User: The target is a DUF306 domain-containing protein from Weeksellaceae: MKKLFYITSIGILAAVSSCTSTANLGNVSKIGTQQPTLSNTRWEVMDNLQTNAKPYISFDPEKGMSGNAGCNKIFSQDIIIQSKQGDFSIKQIGSTRMACPSMDMKIEGNFIKILESADKYVVVKNTLELYKGNMLLMKFQKAN

The starting design is a nanobody, numbered sequentially along its chain: EVQLVESGGGLVQAGGSLRLSCVASGIELGDYPMAWYRQPPGNERDWVATIGFFIISYADSVKGRFTVSRDNAKNTLYLQMNSLEPEDTATYYCWDGNHDIWGQGTLVTVSS

Predicted starting complex, target first:
């Protein structure tokens, strides 16, 4: 059962003087607000397509980002993730360089490009969302 | 040179439908996320829908009424708008997130 983030409205409403919108504007209204940390978490891509590959990312406080882009492993230590305003930046993503089927390489290319493009994140329960500005780039489900 | 050109806007009665097109030139549309935004008169530009390799998503206000799609053979992004309401009146823009490029917009006016 989903619990709405319609919590403690008093403390935040002062910053929204012209709001005619409702709490159901979804997660876009949470961009740039305080978020849970990503340290020691693992996230698999959510998609509604029936694909064979499930890219994922994991965050380690000392080792940085690691994961799999569908075929090749990926990693980066050039990450900035700040929970105060939901800042998200991953740069210089390295990968293993196995030759993979063309669909897997297409998935890898898109996954890496999206990770490098994101500048904000939002977490609601077990869902991680990556944004560039107000544009939702990708959703993840928390994994073990 | 990369250009995005929106078309398909116009005047329509409430309850009606329109299909917007966004034709890209100077690039091939890939699978990188693209989006539709709209700017109601006198207001800021609001996100409407996103289509990408891993995701298709909509603003709550248009979910179930609008459908975004992309035809790479025609290098075109589409927005099918059904059950239009006066509140949908806006200039609609497409955005290519890969190159951070906007189209010029197409005006949609929904009359009651």
């Amino acid at each position: 059962m989903k619990k709405l983030f319609y919590i403690t409205s008093i403390g935040i409403l002062a910053a929204v003087s012209s709001c005619t919108s409702t709490a159901n504007l979804g997660n876009v209204s949470k961009i740039g607000t305080q978020q849970p940390t990503l340290s020691n978490t693992r996230w698999e891509v959510m998609d509604n397509l029936q694909t064979n590959a499930k890219p994922y990312i994991s965050f380690d406080p000392e080792k940085g980002m690691s994961g799999n882009a569908g075929c090749n492993k990926i990693f980066s230590q050039d990450i900035i993730i700040q929970s105060k305003q939901g800042d998200f930046s991953i740069k210089q993503i390295g990968s293993t360089r196995m030759a993979c089927p063309s669909m897997d390489m297409k998935i890898e290319g898109n996954f890496i490009k999206i990770l490098e493009s994101a500048d904000k994140y939002v977490v609601v329960k077990n869902t991680l969302e990556l944004y560039k500005g107000n544009m939702l780039l990708m959703k993840f489900q928390k994994a073990n | 040179e990369v250009q995005l050109v929106e078309s398909g806007g116009g005047l329509v009665q409430a309850g009606g439908s329109l299909r917007l097109s966004c034709v890209a030139s100077g690039i091939e549309l890939g699978d990188y996320p693209m989006a539709w935004y709209r700017q109601p008169p006198g207001n800021e530009r609001d996100w409407v829908a996103t289509i990408g390799f891993f995701i298709i998503s909509y603003a709550d206000s248009v979910k179930g009424r609008f459908t975004v799609s992309r035809d790479n053979a025609k290098n075109t992004l589409y927005l099918q708008m059904n059950s239009l309401e006066p509140e949908d009146t806006a200039t609609y823009y497409c955005w290519d997130g890969n190159h951070d490029i906007w189209g010029q917009g197409t005006l949609v006016t929904v009359s009651s």

How does it sit?

Expert: Nothing here comes from an assay; all structures and effects on binding are a model's predictions. The nanobody lies across a helix and a stretch of strand. In CDR1, D31 forms a salt bridge with target K106, Y32 rests on the helix, and P33 reaches target I114, M135 and L137. In CDR2, F53 leans on the helix, F54 nestles among target V45, I107, N110, F111, I114 and M138, and I55 lies along the strand. In CDR3, W95 meets target M135.

User: The first candidate is G97L in CDR3, where the glycine backbone hydrogen-bonds to target K132. Is it a better binder, a worse one, or equivalent?

Expert: A better binder, by prediction. L97 packs against target S117 and K132, and the pose shifts, bringing framework W47 onto target N134 and M135. Leucine probably fills space that glycine leaves empty. This becomes the parent sequence, the best so far and the base for further swaps.

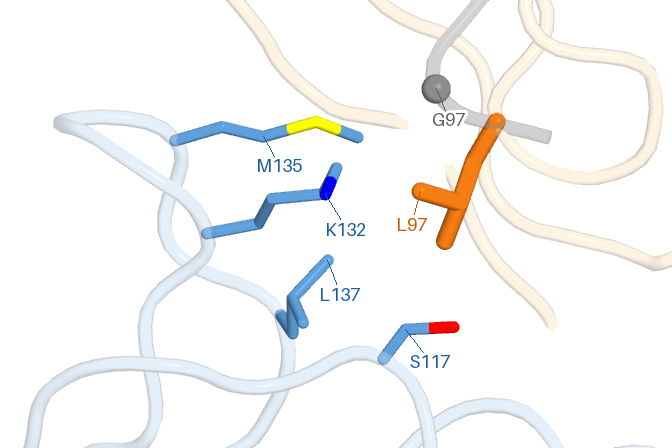
G97L near target S117, K132 and M135, with the old residue gray, the new orange and the target's residues blue. In every panel, a dashed line is a polar contact in that particular model; the text goes by what most predictions agree on, which may be fewer bonds.

User: Consider D31G+F54L. D31 now only grazes target K106 and N110, while F54 fills a largely hydrophobic pocket around target I107, F111 and M138. Would this outcompete the parent sequence?

Expert: No, it is predicted to lose badly, and no reliable pose emerges. Shrinking the well-buried ring is the likelier cause, though the two swaps cannot be separated. The parent sequence stays.

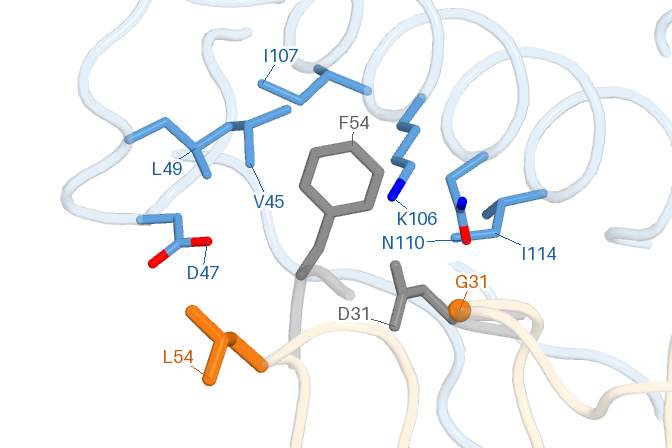
D31G+F54L overlaid on the parent's pose, near target V45, K106, I107 and I114.

User: L97 touches target S117 and K132. Is the binder improved by L97I?

Expert: It appears not; predicted binding worsens, so leucine stays. I97 contacts target M135 instead. The two side chains are the same size, so isoleucine's branching close to the backbone may be what spoils the fit.

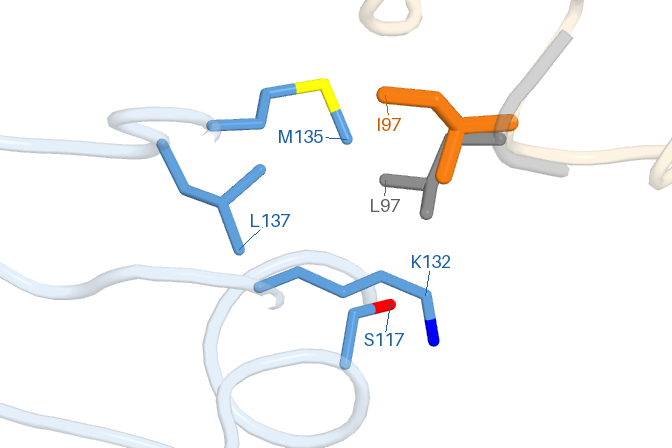
L97I beside target S117, K132 and M135.

User: How does W95G+L97M fare? W95 lies against target K132 and M135, and L97 against S117 and K132.

Expert: It fares worse in the predictions and is dropped. G95 makes no lasting contact, M97 turns toward target I114, M135 and L137, and binder Y32 loses target N110 and K113. A looser CDR3 may be disturbing CDR1, but neither swap can be blamed alone.

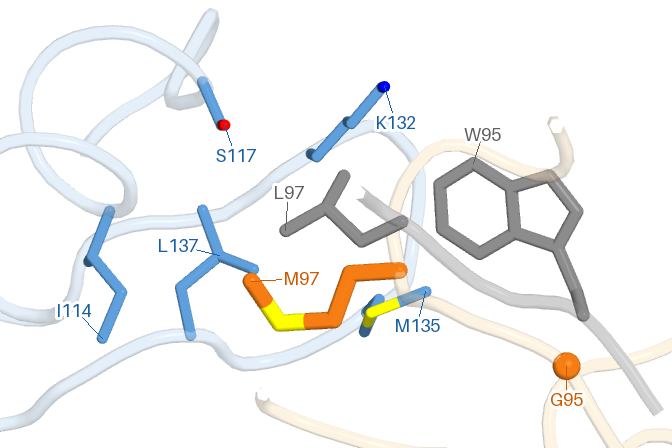
W95G+L97M among target I114, S117, K132 and M135.

User: F54 touches target V45, L49, I107, N110, F111, I114 and M138. Is binding up, down or flat after F54I?

Expert: Sharply down, as modelled. I54 reaches only target D47, L49 and M138, losing the helix entirely. Hydrophobicity alone seems insufficient: the pocket probably needs the length and flat face of the phenyl ring. F54 is kept.

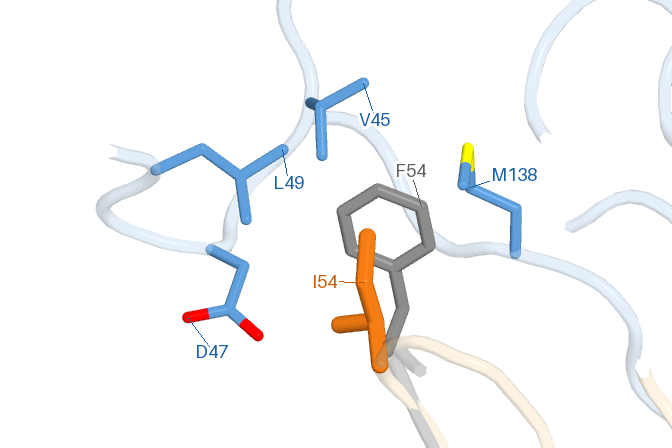
F54I with target V45, D47, L49 and M138.

User: Evaluate G52N, at a CDR2 glycine with no steady target contact: better, worse or equivalent?

Expert: A better predicted binder, and the new parent sequence. N52 touches target I114 and hydrogen-bonds to the backbone of target L137, while binder S57 gains a bond to the backbone of target L136. A short amide likely suits the strand's exposed backbone groups.

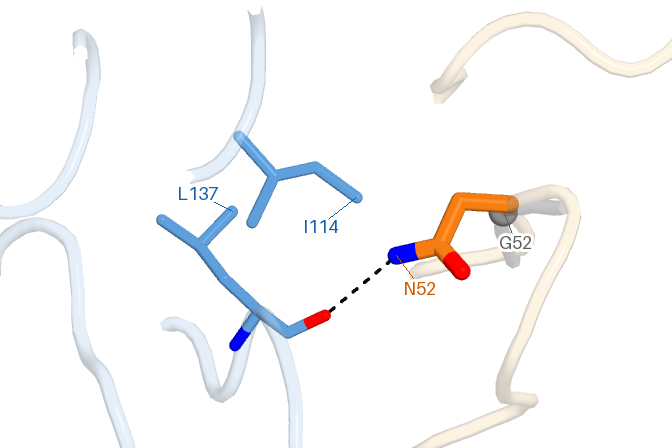
G52N next to target I114 and L137.

User: Would F53L+L97R outcompete the parent sequence? F53 covers target L49, M103, I107 and N110, and L97 now sits on target K113 and S117.

Expert: No, it is expected to lose by a wide margin and is discarded. L53 holds target I107 and N110 and adds K106, but gives up L49 and M103. R97 hydrogen-bonds to target S117 and the K113 backbone, yet puts its positive charge near that lysine's. Repulsion and lost ring packing could both contribute.

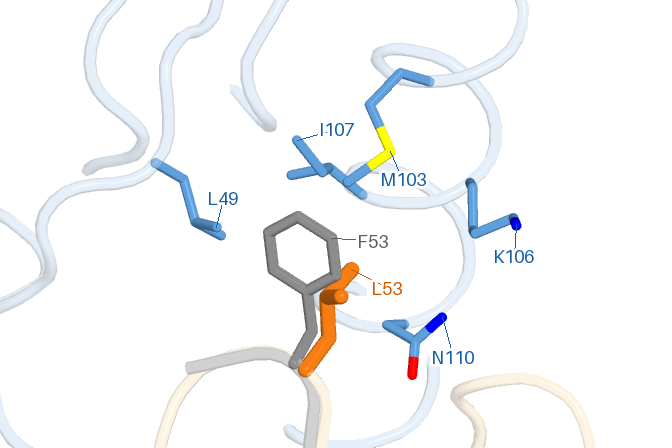
F53L, from F53L+L97R, with target L49, M103, I107 and N110.

User: With F53 and L97 making those same contacts, is the binder improved by F53K+L97Y?

Expert: It appears not; predicted binding is far worse, with no trustworthy pose. Lysine would bring charge onto a mostly nonpolar patch near target K106, and tyrosine may crowd its site. Either could be responsible, and neither is kept.

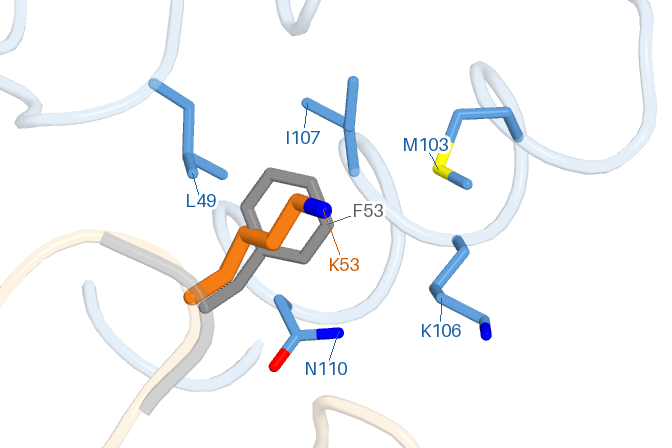
F53K, from F53K+L97Y, overlaid on the parent's pose near target M103, K106 and I107.

User: S57 in CDR2 touches target L136 and hydrogen-bonds to its backbone. How does S57A fare?

Expert: About equally, by prediction, so the parent sequence is unchanged. A57 still touches target L136 without the hydrogen bond. That bond may be worth little more than the one serine could make with water.

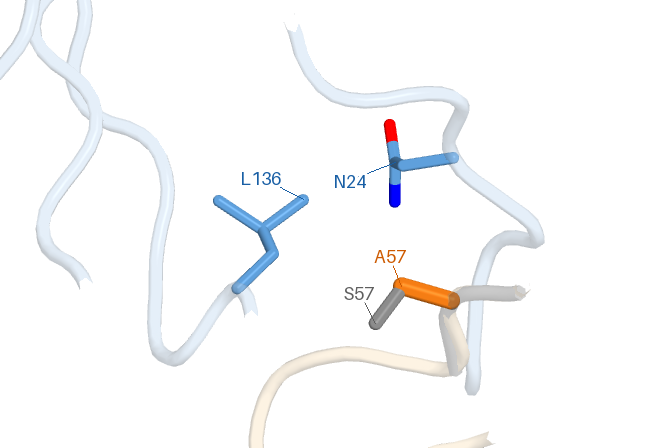
S57A beside target N24 and L136.

User: P33 rests on target I114, and N98 in CDR3 just brushes target K113. Up, down or flat after P33T+N98Q?

Expert: Up, in the model, and both swaps carry forward. Q98 packs against target K113, perhaps through its extra reach, while T33 only skims target N110, I114 and L137. Binder N52 loses its contact with target I114, and S57 its hydrogen bond. The contacts explain the gain only partly, and the credit cannot be divided.

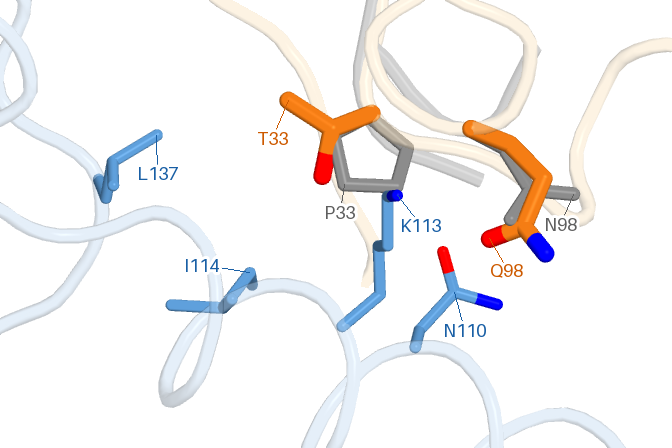
P33T+N98Q with target N110, K113, I114 and L137.

User: Evaluate N52G+I56G. N52 bonds to the backbone of target L137, and I56 has no steady contact.

Expert: A much worse binder, as predicted, so the parent sequence stands. G52 loses the bond, G56 barely reaches target N24, and binder L97 slips off target S117. This fits the earlier benefit of asparagine at 52, though two glycines may also leave CDR2 too flexible.

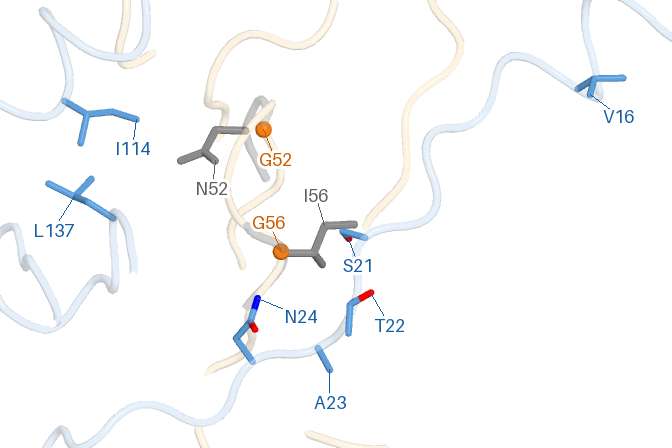
N52G+I56G near target N24, I114 and L137.

User: Would N52F+F54W outcompete the parent sequence? N52 holds that backbone bond, and F54 occupies its pocket.

Expert: No, it is predicted to fall far behind and is set aside. The pose shifts: F52 takes over part of the pocket, contacting target L49, N110, I114 and M138, while W54 sits outside, against target L49 and bonded to the N48 backbone. Binder I55 loses target L136. Two enlarged side chains probably cannot fit without pulling CDR2 from the strand.

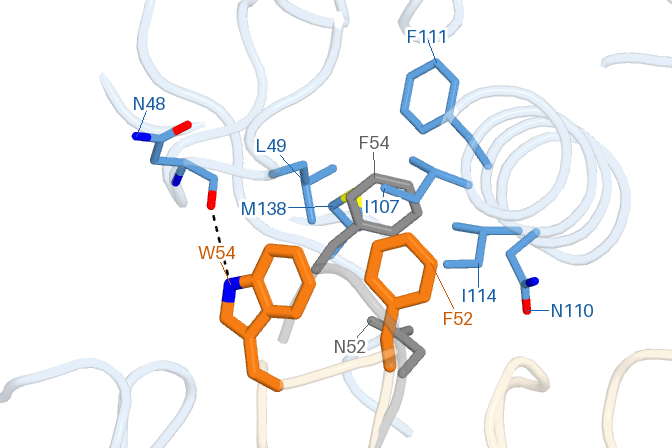
N52F+F54W around target N48, L49, I114 and M138.

User: I56 has no steady contact, and S57 touches target L136. Is the binder improved by I56T+S57A?

Expert: It appears so in the predictions, making this the parent sequence. T56 lightly meets target A23 and N24, and A57 packs on N24 and L136. In CDR1, T33 gains a hydrogen bond to target N110, and A35 reaches target M135. S57A alone was neutral, which points toward threonine suiting a fairly exposed spot, but that comparison used an earlier parent.

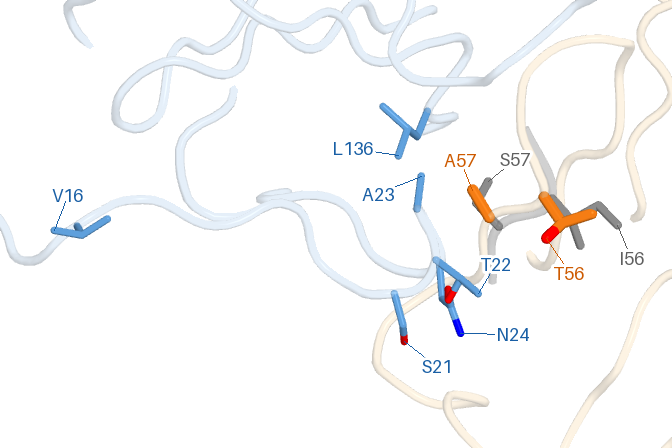
I56T+S57A with target A23, N24 and L136.

User: How does A35D+N52D fare? A35 touches target M135, and N52 bonds to the backbone of target L137.

Expert: Far worse, by prediction, with no dependable pose, so it is dropped. Both swaps would bury negative charge near nonpolar residues. Aspartate also lacks asparagine's ability to donate a side-chain hydrogen bond. Either problem might suffice.

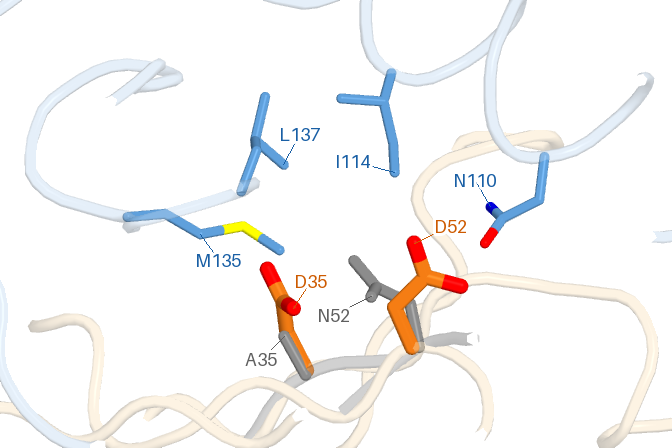
A35D+N52D overlaid on the parent's pose, near target I114, M135 and L137.

User: L97 lies against target K113 and S117. Up, down or flat after L97Y?

Expert: Steeply down in the model, so leucine remains. Y97 keeps both contacts, adds target K132 and M135, and hydrogen-bonds to S117. However, binder Y32 and T33 lose target N110, and A35 loses M135. The larger ring seems to gain its contacts by levering CDR1 away.

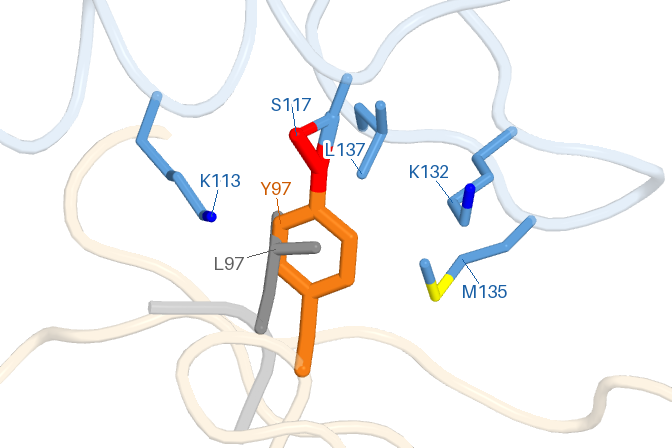
L97Y among target K113, S117, K132 and M135.

User: Evaluate E28N+W95F. E28 in CDR1 has no steady contact, while W95 touches target K132 and M135.

Expert: A better predicted binder, and both swaps are kept. Neither new residue holds a steady target contact. Binder D31 regains its salt bridge with target K106, while Y32 loses target N110. The loops may settle differently, but the contacts do not reveal which swap helps.

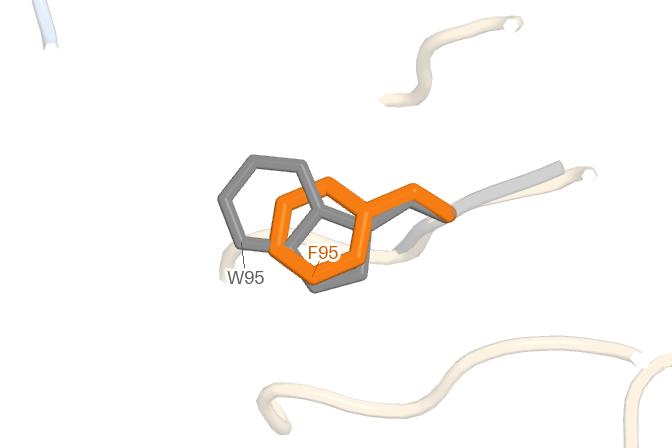
W95F, from E28N+W95F, with no target residue close enough to draw.

User: Which design is best overall?

Expert: That latest candidate, carrying E28N+P33T+G52N+I56T+S57A+W95F+L97 in place of G97, along with N98Q. It is predicted to bind far better than the start, with a confidently modelled interface. Its sequence is: EVQLVESGGGLVQAGGSLRLSCVASGINLGDYTMAWYRQPPGNERDWVATINFFITAYADSVKGRFTVSRDNAKNTLYLQMNSLEPEDTATYYCFDLQHDIWGQGTLVTVSS

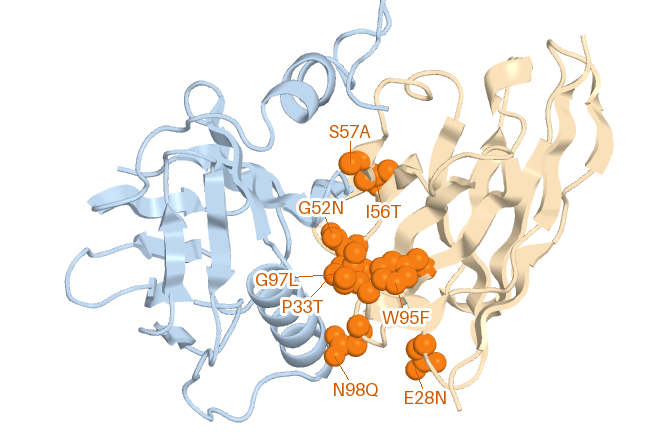
The final complex, with the target pale blue, the binder pale orange and side chains that differ from the start as orange spheres.

User: What does this target want from a binder?

Expert: The predictions favor an interface centered on CDR2. Binder position 54 wants phenylalanine in the pocket formed by target V45, L49, I107, F111, I114 and M138. F53 covers the neighboring helix surface, though it was only changed alongside another swap. A short, neutral amide at 52 bonds to the strand backbone, with T50 and I55 also holding that strand. Small residues suit 56 and 57.

In CDR3, leucine is favored at 97, against target K113, S117 and K132; glycine, isoleucine and tyrosine each do less well. Around this core, binder D31 pairs with target K106, T33 with N110 and Q98 with K113, while binder A35, Y37 and W47 surround target M135.

The predictions argue against shrinking F54 or putting extra bulk at 97. Less certainly, because these came in paired swaps, they disfavor enlarging 52 and 54 together, acids at 35 and 52, and positive charges at 53 and 97 near the helix lysines. Extra contacts at one position are not expected to pay if they displace the neighboring loop.